The target was a PadR family transcriptional regulator from Bacillota.

Target sequence: MFDAAFKLLNLFSQVGEIHGRKKLQKMVHLLKKGGVAFPFKYEYHHYGPYSAQLQSEINSLVYNGFLAEKKENDTYVYSLTDQGRRFKEKLAECLHYQFEIKKTLVNLLAEKNSQFLEMVSTFAFLIDAGYDAAAAKEKCLELKPHLQKHIDEAIAFYEKNFLQ

Starting binder: MTEEEELERLERVFIRHLRREFGGSNPEIIEKFKDLFREYPGWFKEYVKRELADDLDDLFDEDD

Predicted complex (target, then binder):
Amino acid sequence: MFDAAFKLLNLFSQVGEIHGRKKLQKMVHLLKKGGVAFPFKYEYHHYGPYSAQLQSEINSLVYNGFLAEKKENDTYVYSLTDQGRRFKEKLAECLHYQFEIKKTLVNLLAEKNSQFLEMVSTFAFLIDAGYDAAAAKEKCLELKPHLQKHIDEAIAFYEKNFLQ
Amino acid sequence: MTEEEELERLERVFIRHLRREFGGSNPEIIEKFKDLFREYPGWFKEYVKRELADDLDDLFDEDD
């Protein structure tokens, strides 16, 4: 019922800040790949896997004062506000249920930079679209030539954490 | 329509939805969400308009 907002507020409660709209999109995409039941549908955009539904929900949470959005240099930083924390707690009370994302998975993704996550996210998306690993690697390098230095580590990271 | 009238209509749609989701036999959950709706009306009005648009249209069709 309130899955999108509730799960996002819990993500921000666990991670604190997320630096950049790209990182936010890729973290949520990979959390979903890792088994978190986010309701966001992903499609391939110019900038890789993207969910307009996620961005819409983030915009709503910012507009209502539950998330803060700050521009630092050329990137947006998102964080949970005191009001957002209170709203999250009230939702949990009404639902008689707590939601927590596996902390190891959250920390694993949060420590990675945006460019690395973009390559992992792109590879994961292509695997889901039916590419085998060799074809997905080749397509990643075609789509993201500027991130080619990340490709081998990104594939290893995906295979270690998201294959099953 | 006034802002109060709009809020009351949106609240009715929300409560009807809650009753479908939790059944009419769980009034405690419904009352908790009624209180939450009043505490955070901005977000819940957006929720109703976005997620319950069909129910909102049905309500307008019945106001004849």

All structures and binding outcomes here were computed, not measured.

## Step 1

What p.Phe22Tyr/p.Leu36Thr/p.Tyr40Leu did was sharply reduce predicted binding, so the starting binder remained the working design. Leu36 had packed against target Phe87, Lys90, Leu91 and Cys94, and Tyr40 against target Phe66 and Phe87; Phe22 had no steady partner. The variant could not be placed reliably, perhaps because smaller side chains covered this largely nonpolar patch poorly.

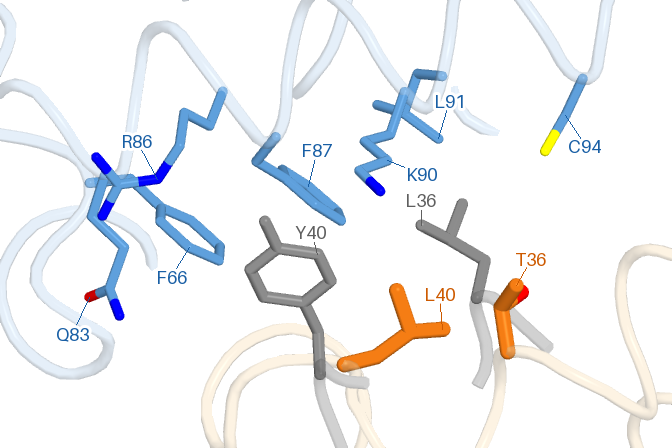
Changes p.Leu36Thr/p.Tyr40Leu laid onto the earlier pose, with old side chains gray, new ones orange and target residues, including Phe66 and Phe87, blue. Only one of the repeated predictions is pictured each time, with dashes for its possible hydrogen bonds; the description keeps to bonds found in a majority of the models.

## Step 2

The changes p.Leu36Lys/p.Arg50Ser yielded a binder predicted to grip far less firmly than the working design, and were dropped. No dependable pose emerged. Lys36 brought a charge to helix 2 where leucine had met hydrophobic groups, while Ser50 in helix 3 could not reproduce arginine's salt bridge to target Glu57. Either could have been costly.

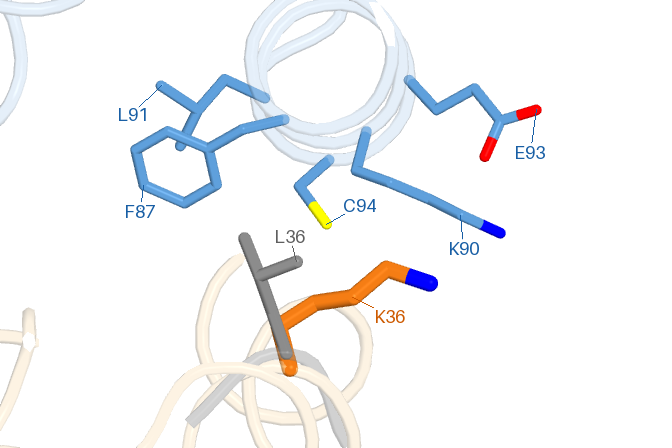
Change p.Leu36Lys beside target Phe87, Lys90, Leu91 and Cys94.

## Step 3

With p.Phe14Ile/p.Lys32Tyr/p.Tyr40Asn, the modelled grip was far worse, and the variant was discarded. Binder Phe14 had rested on target Phe2, and Lys32 on target Cys94. The new arrangement was uncertain, but losing the rings at 14 and 40, both facing target phenylalanines, plausibly mattered.

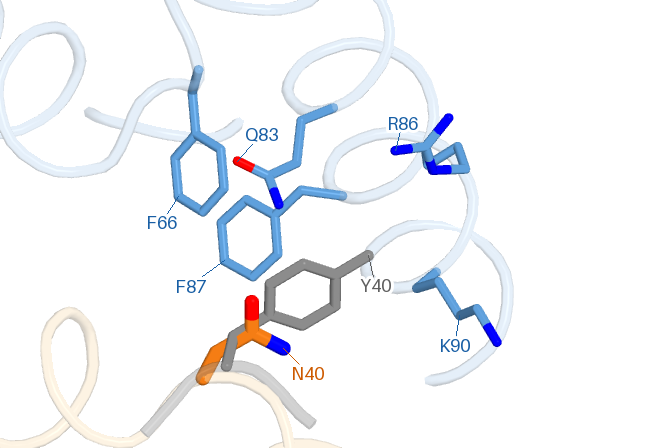
Change p.Tyr40Asn overlaid on the earlier pose, near target Phe66 and Phe87.

## Step 4

In essence, p.Ile29Phe/p.Trp43Tyr left predicted binding about as it was, and neither change was adopted. Like tryptophan, Tyr43 packed against target Phe2, Ala5, Asn64, Phe66 and Phe87 and made a backbone hydrogen bond to Asn64, suggesting that its ring was an adequate substitute. Binder residue 29 exchanged packing on target His96 for a glancing contact with Cys94, and binder Tyr47 lost its packing on target Met1.

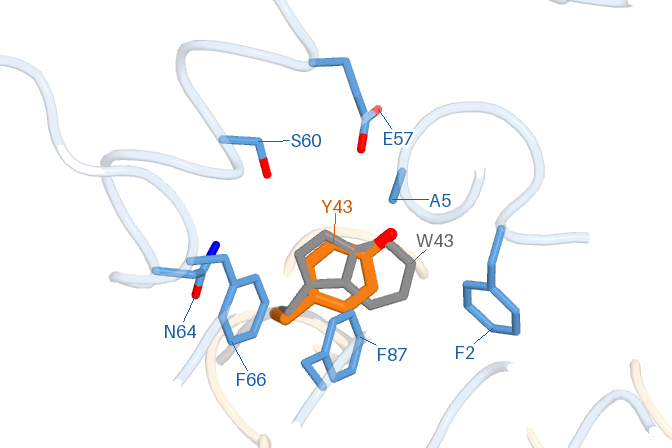
Change p.Trp43Tyr among target Phe2, Ala5, Asn64, Phe66 and Phe87.

## Step 5

The pair p.Glu39Trp/p.Trp43His gave a binder expected to hold far less firmly than the working design, which stood. Its pose was unresolved. Trp39 could not replace glutamate's salt bridge to target Lys90, and the smaller, more polar His43 probably suited the target's phenylalanines poorly.

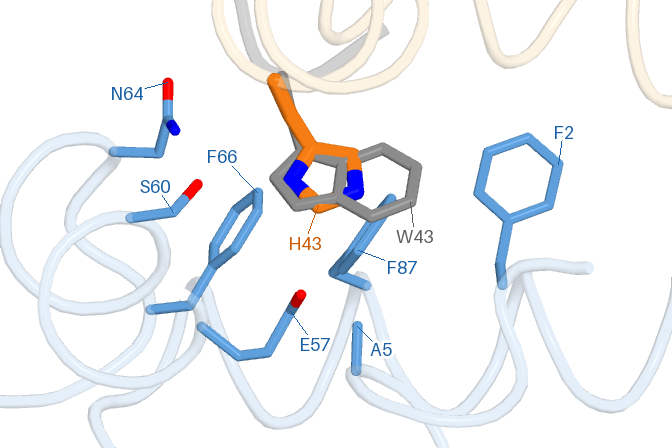
Change p.Trp43His with target Phe2, Asn64, Phe66 and Phe87.

## Step 6

With p.Glu39Gln/p.Glu46Gln, the predicted grip was about the same, and the working design kept its glutamates. Gln39 still lay against target Lys90, with a hydrogen bond replacing the salt bridge, and binder Tyr40 also reached that lysine. Gln46 preserved hydrogen bonds to target Ser60 and Asn64 and added packing on Tyr63. Neutral hydrogen-bonding groups apparently sufficed.

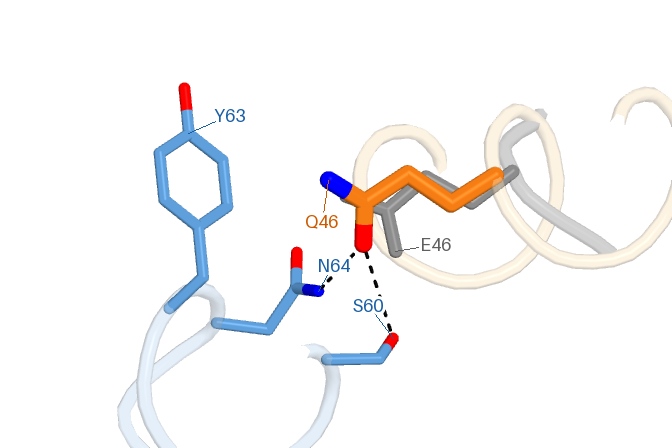
Change p.Glu46Gln beside target Ser60, Tyr63 and Asn64.

## Step 7

The effect of p.Phe33Ile/p.Trp43Val was a large fall in predicted binding, and both were set aside. Binder Phe33 had contacted target Phe2, Cys94 and Leu95. No trustworthy pose remained; short, branched side chains presumably lacked the reach of the two rings.

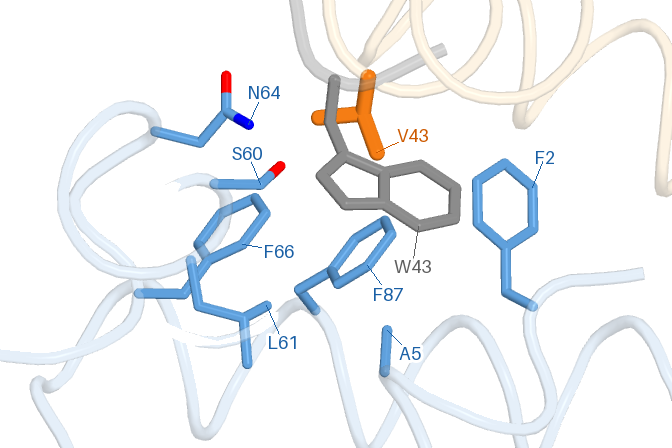
Change p.Trp43Val with target Phe2, Asn64, Phe66 and Phe87.

## Step 8

Introducing p.Leu36Phe/p.Tyr40Leu/p.Glu46Ile yielded a far looser modelled grip than that of the working design, which was retained. The variant had no clear placement. Phe36 may have crowded its site, Leu40 offered no ring to target Phe66 and Phe87, and the Ile46 side chain could not hydrogen-bond to target Ser60 or Asn64.

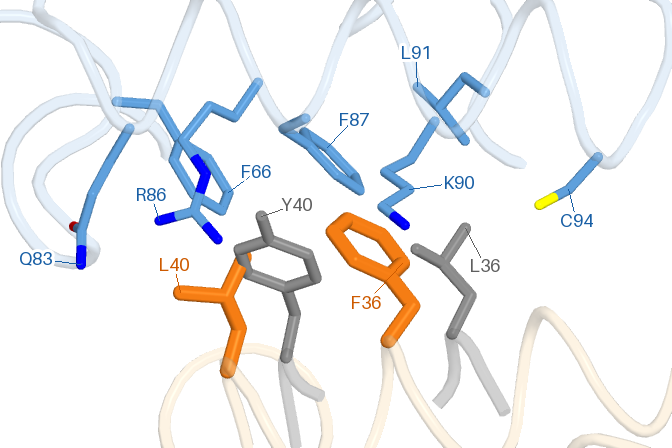
Changes p.Leu36Phe/p.Tyr40Leu near target Phe66, Phe87, Lys90 and Leu91.

## Step 9

With p.His17Leu/p.Tyr47Trp, the binder was predicted to grip better, and it became the working design. Trp47 kept tyrosine's packing on target Met1 and Phe2 but lost the hydrogen bond to the Met1 backbone. Binder residue 17, in helix 1, only grazed Met1 before and after. More nonpolar surroundings may have suited that methionine, although these contacts did not explain the gain.

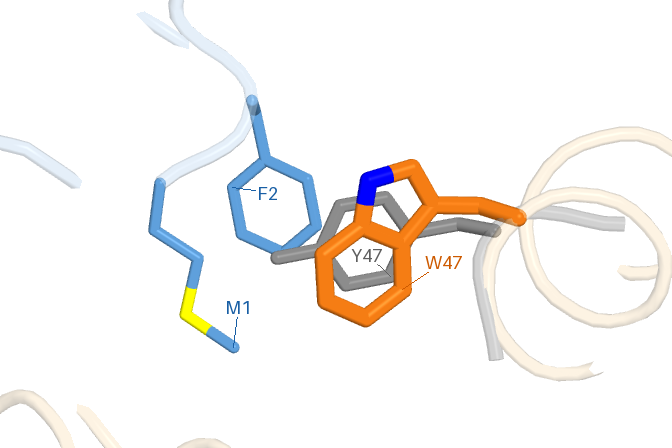
Change p.Tyr47Trp beside target Met1 and Phe2.

## Step 10

What p.Leu18Ser/p.Phe44Leu did was greatly weaken predicted binding, and neither was kept. Ser18 lost leucine's contact with target Met1, while Leu44 retained target Phe2 but no longer reached Phe87. Binder Phe33 and Leu36 gained contacts with target Met1 and Phe2, respectively, but other packing on target Phe2, Lys90 and Leu95 disappeared. The smaller side chains seemed to unsettle the wider interface.

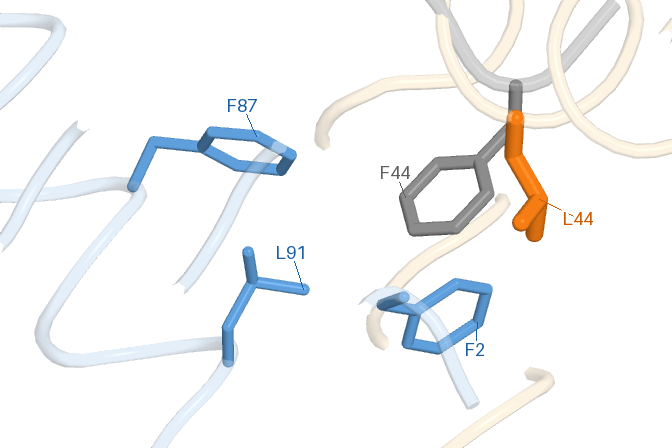
Change p.Phe44Leu with target Phe2, Phe87 and Leu91.

## Step 11

The pair p.Trp43Tyr/p.Leu56Tyr produced a binder expected to grip less firmly than the working design, and was dropped. Tyr43 kept tryptophan's partners, residue 56 had no steady target contact in either form, and binder Leu36 gained packing on target Cys94. The contacts left the decline unexplained, particularly as Tyr43 had been tolerated in step 4.

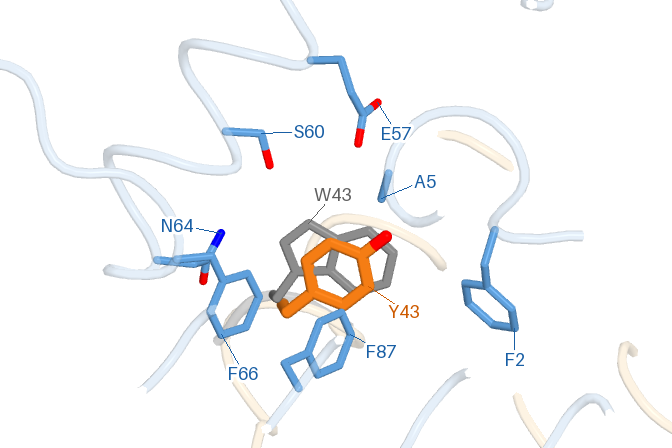
Change p.Trp43Tyr with target Phe2, Ala5, Asn64, Phe66 and Phe87.

## Step 12

With p.Phe33Leu/p.Glu39Trp, the computed grip was worse, leaving the working design unchanged. Leu33 held target Phe2 and Leu95 but lost Cys94, and Trp39 gave up both the packing and the salt bridge with target Lys90. A new contact between binder Phe22 and target Leu95 apparently did not compensate.

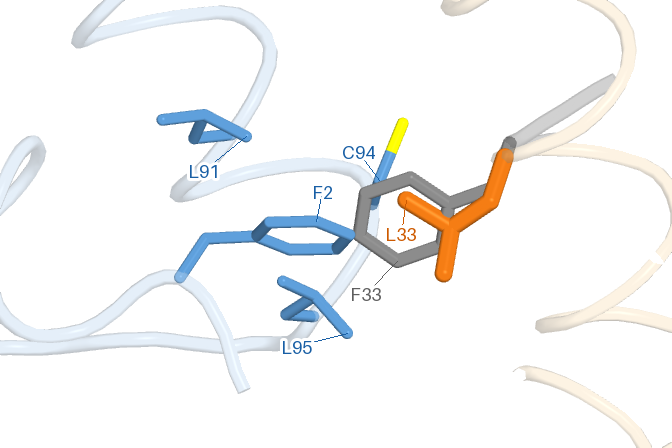
Change p.Phe33Leu among target Phe2, Leu91, Cys94 and Leu95.

## Step 13

In essence, p.Phe14Met/p.Trp43Gly cut predicted binding severely, and both were discarded. The binder could not be positioned with confidence. Gly43 removed a ring that had met three target phenylalanines and may also have loosened helix 3, while Met14 replaced another ring facing target Phe2.

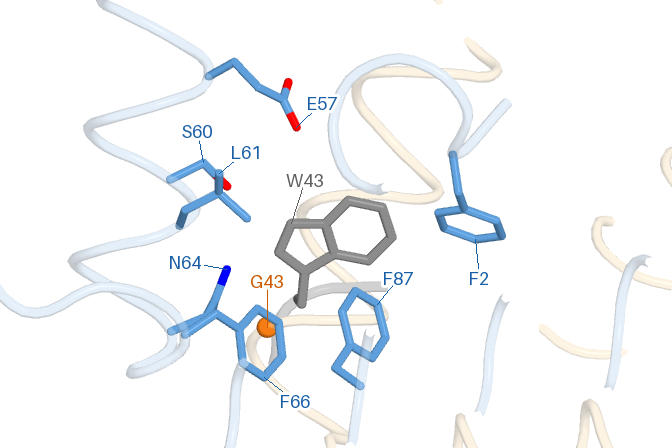
Change p.Trp43Gly with target Phe2, Asn64, Phe66 and Phe87.

## Step 14

Introducing p.Ile29Phe/p.Trp43Tyr/p.Trp47Val yielded a binder predicted to grip more firmly than the working design, which it replaced. Residue 29 still only brushed target Cys94. Tyr43 kept the backbone hydrogen bond and packed on target Asn64, Phe66 and Phe87, but lost Phe2 and Ala5. Val47 touched only target Met1.

Meanwhile, binder Phe14 and Leu17 gained packing on Met1, and binder Glu21 hydrogen-bonded to its backbone. Less bulk on helix 3 may have let helix 1 engage the target's N-terminus. The other two changes had been neutral together in step 4, but on a different background, so Val47 could not take sole credit.

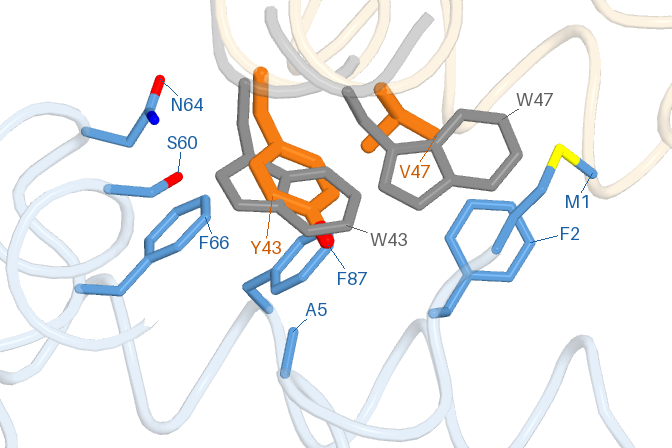
Changes p.Trp43Tyr/p.Trp47Val near target Met1, Phe2, Asn64, Phe66 and Phe87.

## Step 15

With p.Glu39Trp/p.Tyr43Thr/p.Glu51Tyr, the modelled grip was far worse, and none was carried forward. No reliable pose was found. Losing the ring at 43 and the salt bridge to target Lys90 probably contributed, as might the added bulk where Glu51 had lain against target Met1.

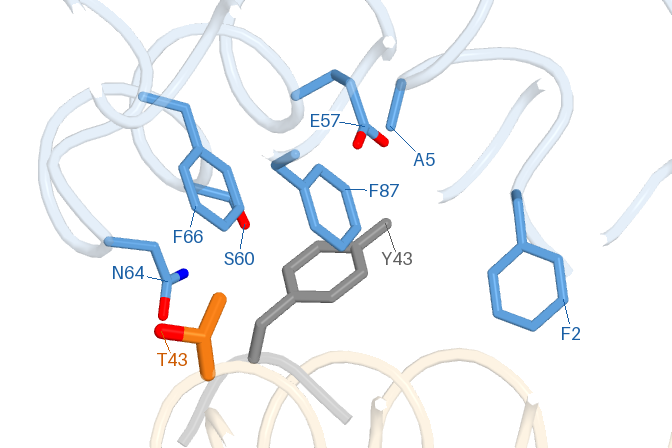
Change p.Tyr43Thr superimposed on the earlier pose, with target Asn64, Phe66 and Phe87.

## Step 16

What p.Leu17Val/p.Glu51Asp/p.Asp55Glu did was reduce predicted binding, so the working design stood. Val17 still packed on target Met1, the shorter Asp51 scarcely reached it, and residue 55 remained without a steady partner. Binder Glu21 lost its hydrogen bond and packing with Met1, and binder Phe44 lost target Phe2. These losses seemingly outweighed new contacts from binder Tyr43 to target Ala5 and binder Leu52 to Met1.

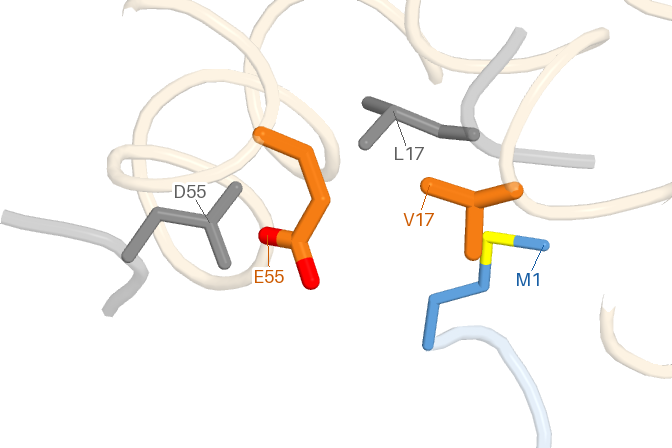
Changes p.Leu17Val/p.Asp55Glu with target Met1.

## The resulting design

The best design came from step 14. It carried p.His17Leu/p.Ile29Phe/p.Trp43Tyr/p.Tyr47Val relative to the start and was predicted to bind far better, through a confidently modelled interface.

Final binder: MTEEEELERLERVFIRLLRREFGGSNPEFIEKFKDLFREYPGYFKEVVKRELADDLDDLFDEDD

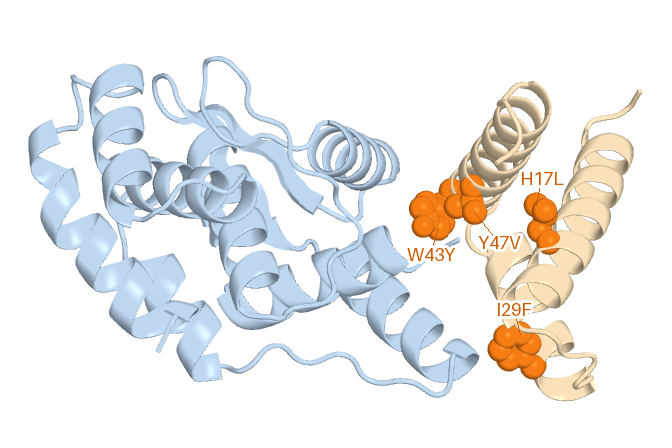
The whole final complex, with the target pale blue, the binder pale orange and side chains differing from the start as orange spheres.

The predictions favored hydrophobic coverage of target Phe2, Phe66, Phe87, Leu91, Cys94 and Leu95. The binder supplied it through phenylalanines at 14, 22, 33 and 44, leucine at 36, tyrosine at 40, and tyrosine or tryptophan at 43. Around target Met1, they favored packing shared among binder Phe14, Leu17, Leu18, Val47 and Glu51, with a hydrogen bond from Glu21. Among the polar contacts, binder Arg50 paired with target Glu57, while glutamate or glutamine served at 39 for target Lys90 and at 46 for target Ser60 and Asn64.

The predictions disfavored variants with histidine, valine, threonine or glycine at binder position 43, threonine, lysine or phenylalanine at 36, tryptophan at 39, or no ring at 14, 33, 40 or 44. Because every step combined changes, these preferences remained inferences, best supported where several variants agreed.